Biochemist: This site on nickel-responsive regulator 1, from unclassified Candidatus Nanohaloarchaea, is mostly beta sheet, with greasy side chains to cover and polar backbone groups to satisfy. How does a 70-residue minibinder handle both?

The target sequence: MSVVSVSLNDKLLEDIDDFMDEQGFSGRSEVMRTAVRALLRDRKEISGLEGTVDAVIIVTHEDEDSGEIDDIQHDYQETIRTQLHNHMDEHKCLEVFMLHGEAEKVKELYNKFQASSKVEQAKIIVP

The starting binder: DSFIELAIRALLEALQLNPGGTEFSFSFKDPDGNRRTETVTAPDEDDEERERKILNTFLRVIRKVARRLS

Predicted complex (target, then binder):
Amino acid sequence: MSVVSVSLNDKLLEDIDDFMDEQGFSGRSEVMRTAVRALLRDRKEISGLEGTVDAVIIVTHEDEDSGEIDDIQHDYQETIRTQLHNHMDEHKCLEVFMLHGEAEKVKELYNKFQASSKVEQAKIIVP
Amino acid sequence: DSFIELAIRALLEALQLNPGGTEFSFSFKDPDGNRRTETVTAPDEDDEERERKILNTFLRVIRKVARRLS
């Protein structure tokens, strides 16, 4: 068994503790292991995409963080066929990116959204 | 067609995530390569009428995009 230390901001730690209490997890380590397994499963599911594909990525973010979303998507304009943009409430935005192109570009874009700390939620839908 | 089915699934997800949304923008590239945007704004309408307007506009955009995929 290996021990690894990670740095998490205070808000995320509070959310983890709240979730742990609500769902009956015995500790932070159990929550973290469960979350990591889910992330790896999701990425494994898209790893098999090859060739030219259709896909959708849905992103939510704070309105003030639109600059990072714009920066990420800028390099994928040829893959983005249609984009739906919506203000969820006064401070949050929802983006729906409808994609057509090389699977590598689709996976690359999804992974960049998933890795961004400014993205609240990133979801991918494939046929 | 798989693209049209995927597009409908995406819209349904978006509507579930933001049932009270009052403005939706749809961006697409026309045959000349220019990016175009259509916007639906329904701030004072009830939820059912707003969703209908969003759906109708979305389907109009998707039909244009789907023809270029076949």
């Amino acid at each position: 068994m290996s021990v690894v230390s990670v740095s998490l901001n205070d808000k995320l730690l509070e959310d983890i503790d709240d979730f742990m209490d609500e769902q009956g997890f015995s500790g932070r380590s159990e929550v973290m292991r469960t979350a990591v397994r889910a992330l790896l499963r999701d990425r494994k599911e898209i790893s098999g995409l090859e060739g030219t594909v259709d896909a959708v990525i849905i992103v939510t973010h704070e309105d003030e963080d639109s600059g990072e979303i714009d920066d990420i998507q800028h390099d994928y304009q040829e893959t983005i066929r249609t984009q739906l943009h919506n203000h969820m409430d006064e401070h949050k935005c929802l983006e729906v990116f409808m994609l057509h192109g090389e699977a590598e570009k689709v996976k690359e874009l999804y992974n960049k959204f998933q890795a961004s700390s400014k993205v609240e939620q990133a979801k991918i839908i494939v046929p | 067609d798989s693209f049209i089915e995927l597009a409908i699934r995406a819209l349904l997800e978006a509507l579930q995530l933001n049932p009270g949304g009052t403005e939706f923008s749809f961006s697409f590239k026309d045959p000349d390569g220019n990016r175009r945007t259509e916007t639906v704004t329904a701030p004072d309408e009830d939820d059912e009428e707003r969703e209908r307007k969003i759906l109708n506009t979305f389907l109009r955009v998707i039909r244009k995009v789907a023809r270029r995929l076949s």

Structural biologist: Every structure and outcome here is predicted, and none is measured. The binder's first helix lays F3, L6, A7 and A10 across the sheet around target V56 and M98. Its first strand pairs with the backbone of target Q83 and H85. Each mutant is compared with the parent, meaning the best design so far.

Biochemist: What is the impact of F26->I on binding strength?

Structural biologist: Predicted strength increases, and this mutant becomes the parent. Isoleucine, in the first strand, rests on target L84 as phenylalanine did. In the binder's second helix, F58 now reaches target L84 and I62 reaches target T82, though binder N18 loses a hydrogen bond to target H87. The smaller side chain may let that helix settle closer.

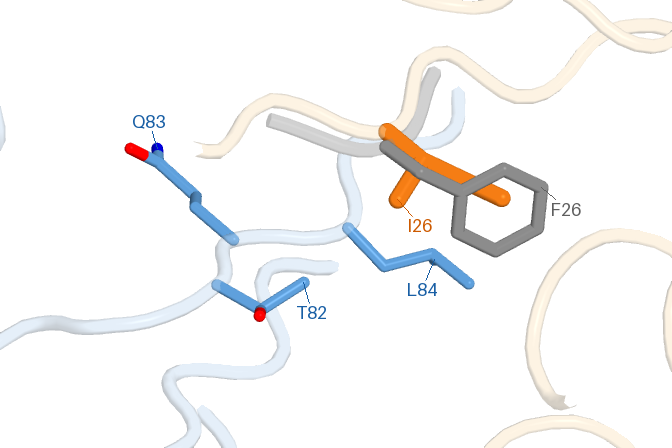
F26->I beside target T82, Q83 and L84, with the old side chain gray, the new one orange and target residues blue. Only one of the repeated predictions is pictured each time, with dashes for its possible hydrogen bonds; the description keeps to bonds found in a majority of the models.

Biochemist: Tell me if F3->L with S27->A compromises binding.

Structural biologist: Yes, modelled binding suffers, and no reliable pose emerges. In the parent, F3 lies against target D54 and M98, while S27 pairs with target Q83 through the backbone. Losing the ring may cost packing, but either substitution could be responsible.

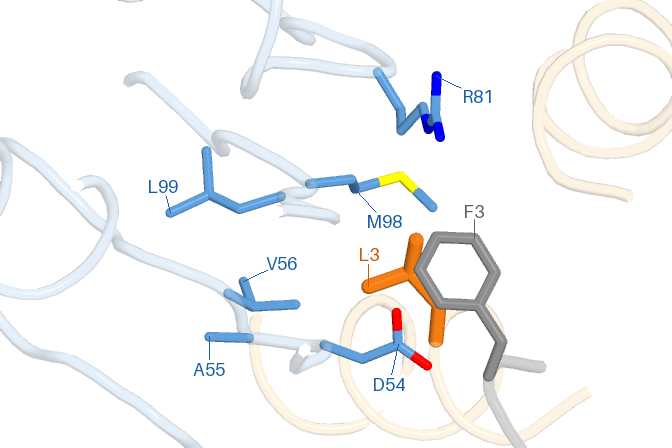
F3->L with target D54, V56, R81 and M98.

Biochemist: What do R9->Q and E23->L do to affinity?

Structural biologist: They lower predicted affinity and leave the binder's placement uncertain. R9, in the first helix, only grazes target I125 and V126, and E23 bonds to target N86 through backbone that leucine also has. Those contacts don't explain the loss.

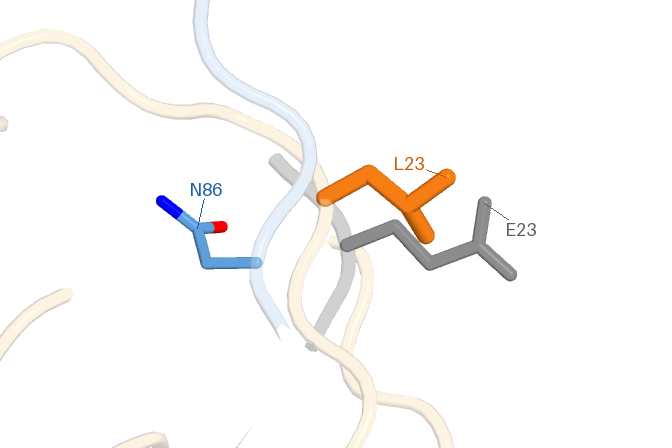
E23->L beside target N86.

Biochemist: Does the mutant with F24->E and V61->L lose affinity?

Structural biologist: Yes, computed affinity falls sharply, with no dependable pose. Binder F24 covers target L84 and N86, whereas V61, in the second helix, hardly reaches target T82. Putting a carboxylate against leucine is plausibly costly, although the substitutions aren't separated.

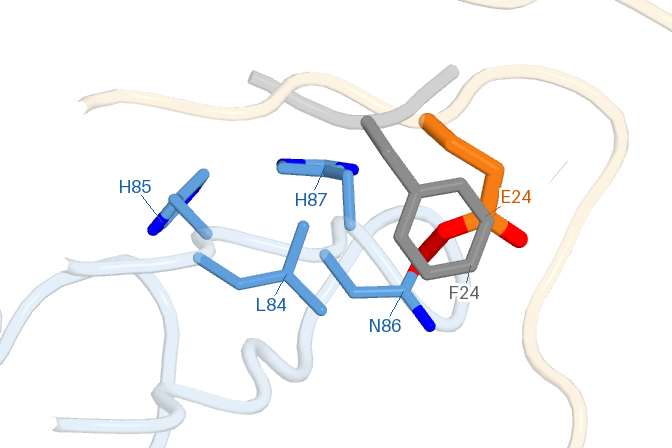
F24->E with target L84, H85, N86 and H87.

Biochemist: Could F3->Y with F24->Y weaken the interaction?

Structural biologist: Unlikely; they are expected to strengthen it, and both carry forward. Y3 still meets target D54 and M98, Y24 still covers target L84 and N86, and binder N18 regains its bond to the target's H87 backbone. Tyrosine keeps the ring and adds a hydroxyl, which may suit these partly polar surroundings.

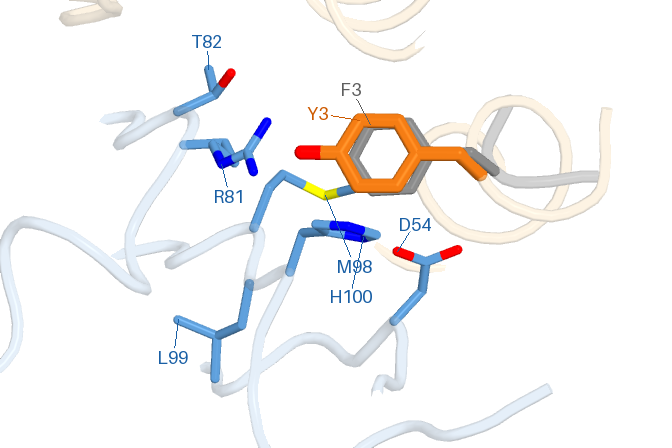
F3->Y among target D54, R81, T82, M98 and H100.

Biochemist: Indicate whether E23->L with Y24->F raises, lowers or preserves binding.

Structural biologist: It lowers predicted binding. L23 keeps the backbone bond to target N86, and F24 still sits on target L84 and N86, so the contacts offer no explanation. This end of the binder's strand may prefer some polarity.

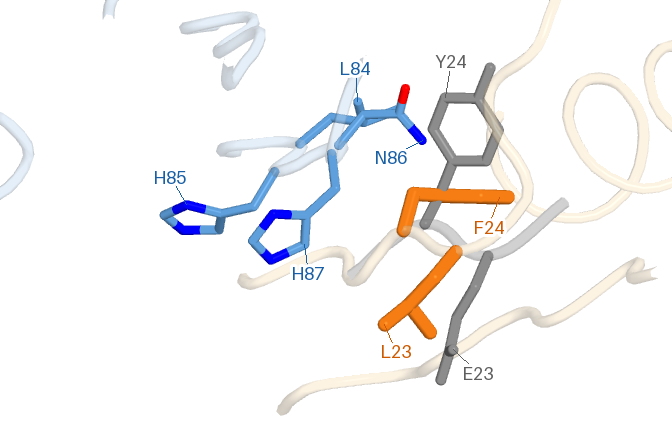
Y24->F and E23->L along target L84 to H87.

Biochemist: How does S27->T affect binding strength?

Structural biologist: Computed strength is about the same, so the parent stays. Threonine generally suits strands, and it keeps the backbone pairing with target Q83. Binder S2 gains a hydrogen bond to target D54, while binder L6 loses touch with target V56.

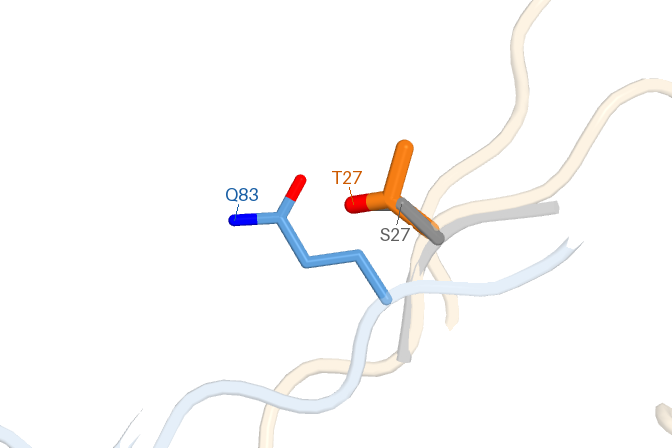
S27->T beside target Q83.

Biochemist: Does S27->T together with T41->N compromise binding?

Structural biologist: It doesn't; predicted binding is far stronger, making this the parent. T27 still pairs with target Q83. Binder S2 and Y3 gain hydrogen bonds to target D54, and Y3 reaches target R81, while binder L6, F28 and V65 lose packing against target V56, T82 and R81, respectively. Since S27->T alone changes little, N41 seems to matter, by itself or with T27. How is unclear, because position 41, in the second strand, has no lasting target contact before or after.

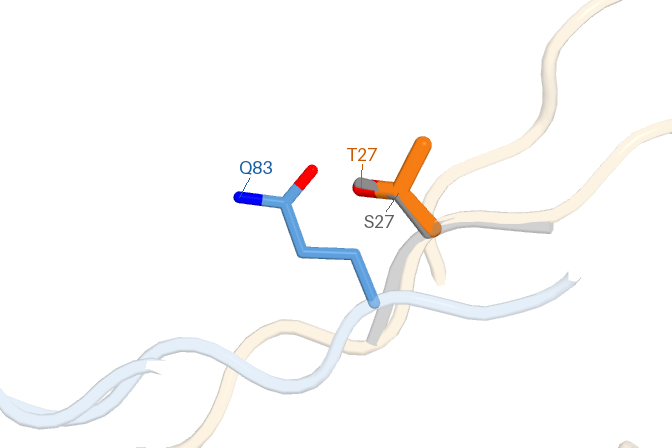
S27->T in the double mutant, with target Q83.

Biochemist: What happens to affinity with F28->I and F58->N?

Structural biologist: It drops steeply in the prediction, and the binder has no convincing placement. Binder F28 only brushes target R81 and T82, but F58 presses on target L84 and M98. A small polar amide probably fits that greasy patch poorly, though losing either ring could also disturb the binder's fold.

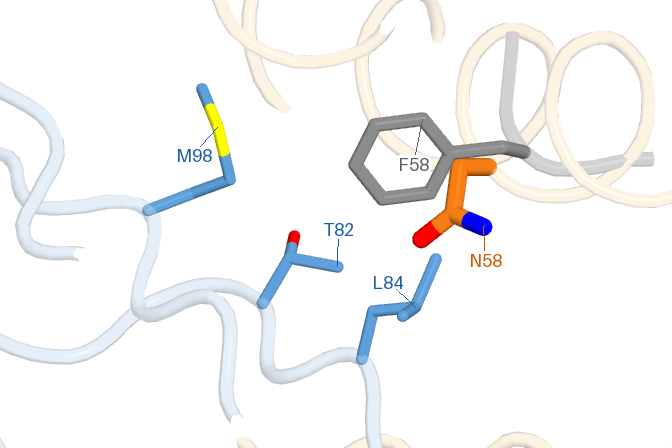
F58->N laid onto the parent's pose, near target T82, L84 and M98.

Biochemist: Does the mutant with L6->M and Y24->H lose affinity?

Structural biologist: Yes, a large loss is predicted, with no trustworthy pose. Binder L6 nestles among target D54, A55 and I125 to P127, and Y24 covers target L84 and N86. Methionine is more flexible and histidine smaller and more polar, so either patch could loosen.

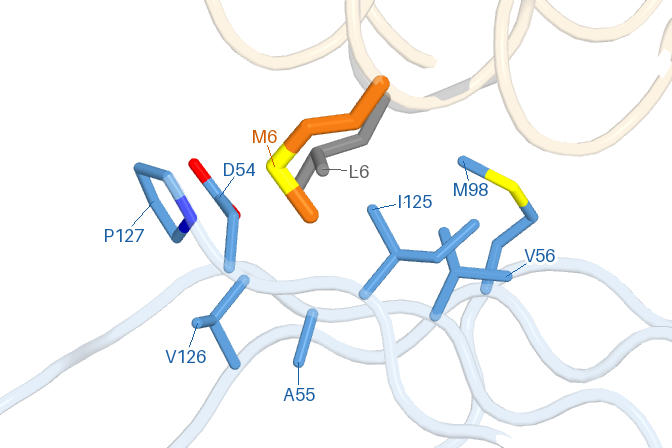
L6->M among target D54 to V56 and I125 to P127.

Biochemist: Could T27->N with F28->Q weaken the interaction?

Structural biologist: Yes, it likely does, by the modelling. N27 keeps the pairing with target Q83, and Q28 skims target R81 and T82 as before. However, binder Y3 loses its hydrogen bonds to target D54 and T82 and its contact with target R81, suggesting that this strand helps position the first helix.

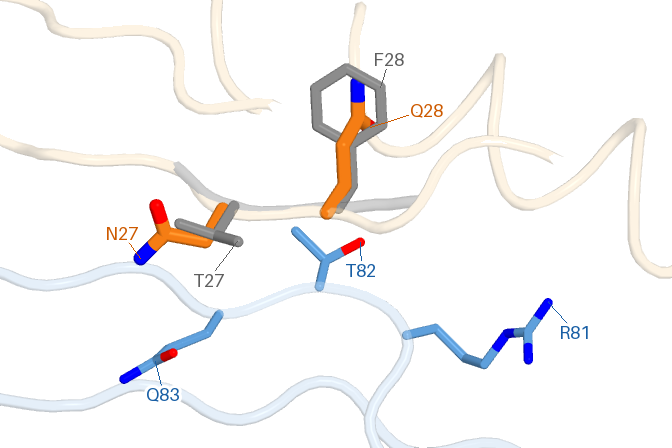
T27->N and F28->Q with target R81, T82 and Q83.

Biochemist: Do A14->V and F28->W raise, lower or preserve binding?

Structural biologist: They raise computed binding, and both join the parent. In the first helix, alanine scarcely reaches target L94 and V96, whereas valine sits against L94. W28 still only grazes target R81 and T82. Binder Y3 gains a bond to the target's T82 backbone, and binder L6 recovers target V56. Fuller hydrophobic packing is a plausible reason, but the credit belongs to the pair.

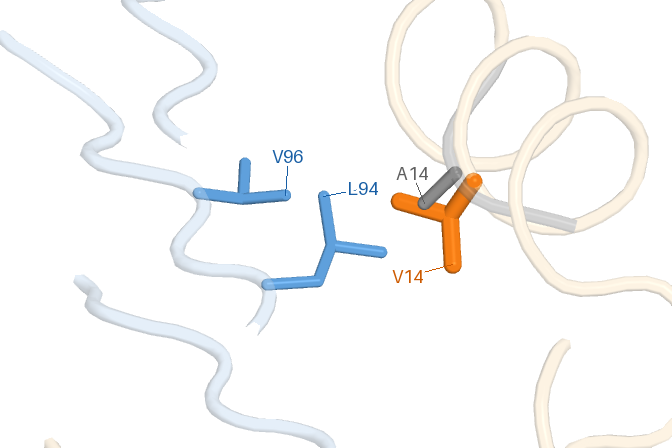
A14->V beside target L94 and V96.

Biochemist: Identify the impact of R9->Q with V14->R.

Structural biologist: Predicted binding strength decreases greatly, and the pose changes. Q9 loses the hydrogen bond that the parent's R9 makes to the target's V126 backbone. R14 still touches target L94 and adds contacts, including a salt bridge to target E120, but lies near the like charge of target K92. Those additions may come at the expense of the original fit.

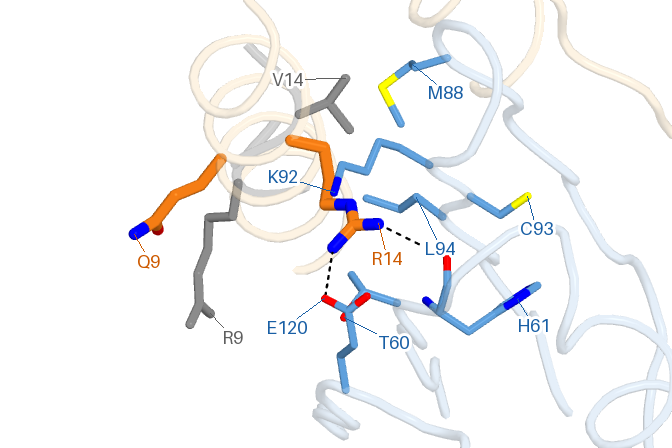
V14->R and R9->Q, with the parent laid onto the new pose, and target T60, K92, L94 and E120.

Biochemist: Tell me if L6->E with E13->D compromises binding.

Structural biologist: Yes, severely in the prediction, with no settled pose. Binder L6 occupies a largely hydrophobic patch where glutamate would also face the negative charge of target D54. Further along the helix, E13 touches target I58 and forms a salt bridge with target K123, which the shorter aspartate might struggle to reach.

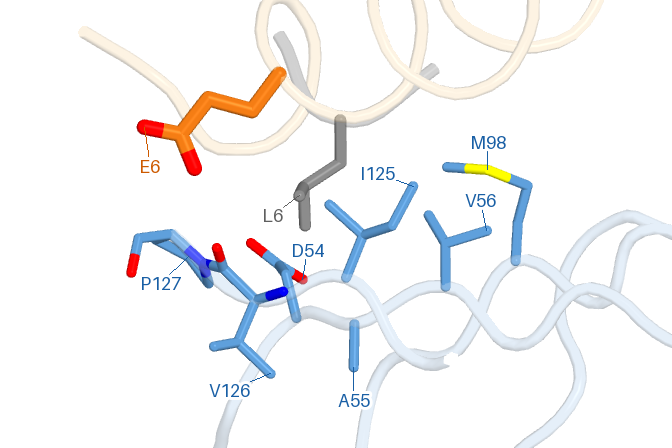
L6->E laid onto the parent's pose, near target D54, V56, I125 and P127.

Biochemist: What do A10->I and N18->H do to affinity?

Structural biologist: They lower modelled affinity substantially. I10 keeps target V56 and adds target V96. In the loop, H18 keeps target M88 and adds target L94, but gives up asparagine's hydrogen bonds to target N86 and H87. Binder S2 and Y3 also lose their bonds to target D54. Extra packing apparently doesn't repay those losses.

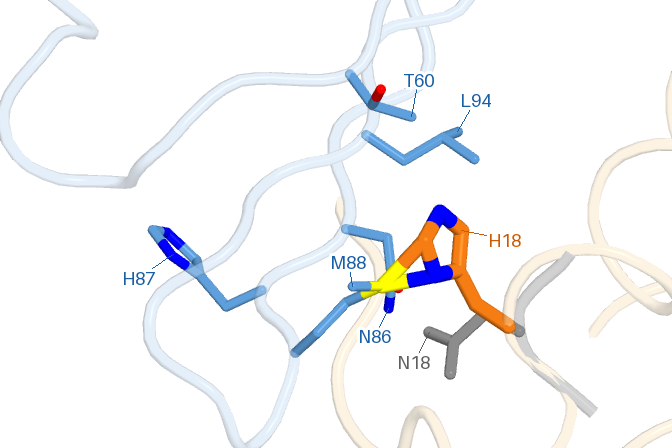
N18->H with target N86, H87, M88 and L94.

Biochemist: Does the mutant with S25->Q and I26->Q lose affinity?

Structural biologist: Yes, a loss is expected. Q25 keeps the backbone pairing with target H85, but position 26 leaves target L84 for T82. Binder L11 gains target M98, while binder F58 loses it and L6 loses target V56. I infer that the target's L84 prefers a nonpolar neighbour.

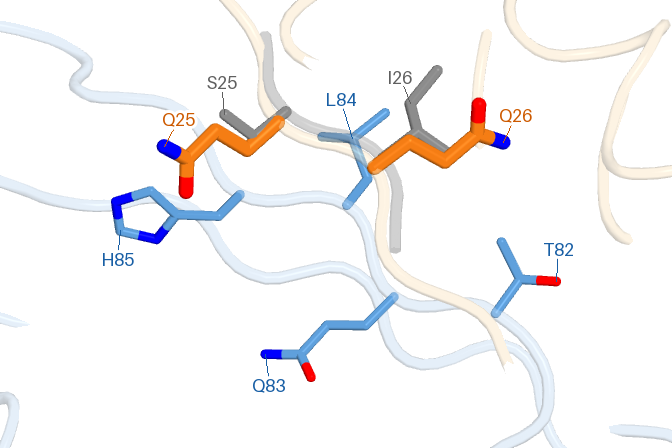
S25->Q and I26->Q along target T82 to H85.

Biochemist: Could S2->F with E23->R weaken the interaction?

Structural biologist: Yes, it is predicted to be far weaker. F2 still touches target P127 but lacks serine's hydroxyl for bonding to target D54. Binder Y3 loses its own bond there and its contact with target R81. R23 keeps the backbone bond to target N86, so the visible losses cluster at the helix's start, though the charge reversal may contribute.

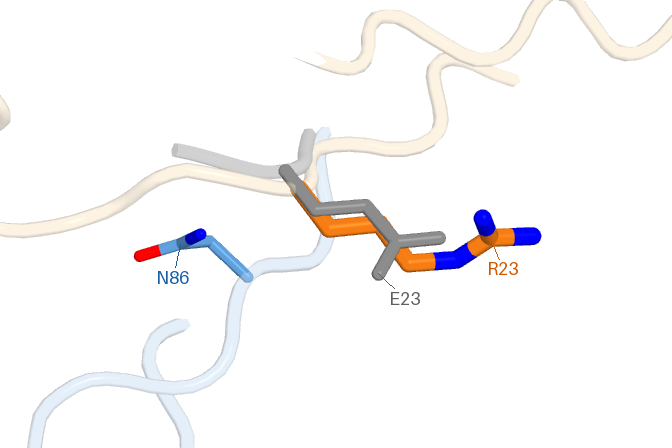
E23->R beside target N86.

Biochemist: Which design comes out best overall?

Structural biologist: The one carrying F3->Y, A14->V, F24->Y, F26->I, S27->T, F28->W and T41->N. It is predicted to bind far better than the start, with a confidently modelled interface.

Its sequence: DSYIELAIRALLEVLQLNPGGTEYSITWKDPDGNRRTETVNAPDEDDEERERKILNTFLRVIRKVARRLS

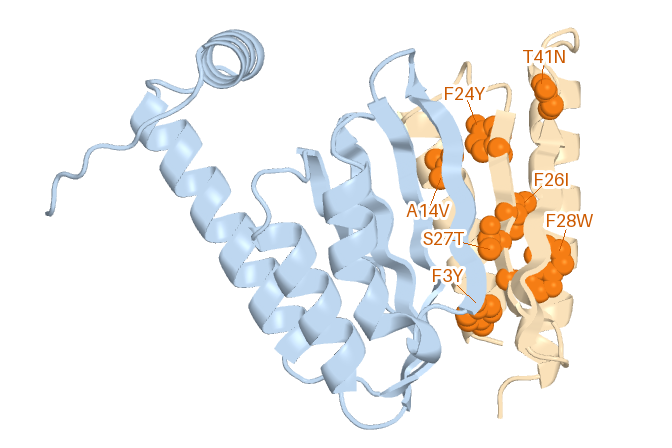
The whole final complex, with the target pale blue, the binder pale orange and side chains that differ from the start as orange spheres.

Biochemist: So what does this target want from a binder?

Structural biologist: The predictions favor hydrophobic cover bordered by hydrogen bonds. Binder L6, A10, V14, I26, F58 and I62 cover the surface around target V56, L84, L94 and M98, with tyrosines at binder positions 3 and 24. Binder positions 23, 25 and 27 hold the target's strand through their backbone. Around the rim, binder S2 bonds to target D54, E13 to target K123, and N18 to target N86 and H87.

They disfavor charge at binder positions 6, 14 and 24, polar amides at 26 and 58, and trading the small hydrogen-bonding side chains at 2 and 18 for rings. Those warnings come from paired substitutions, so each remains an inference.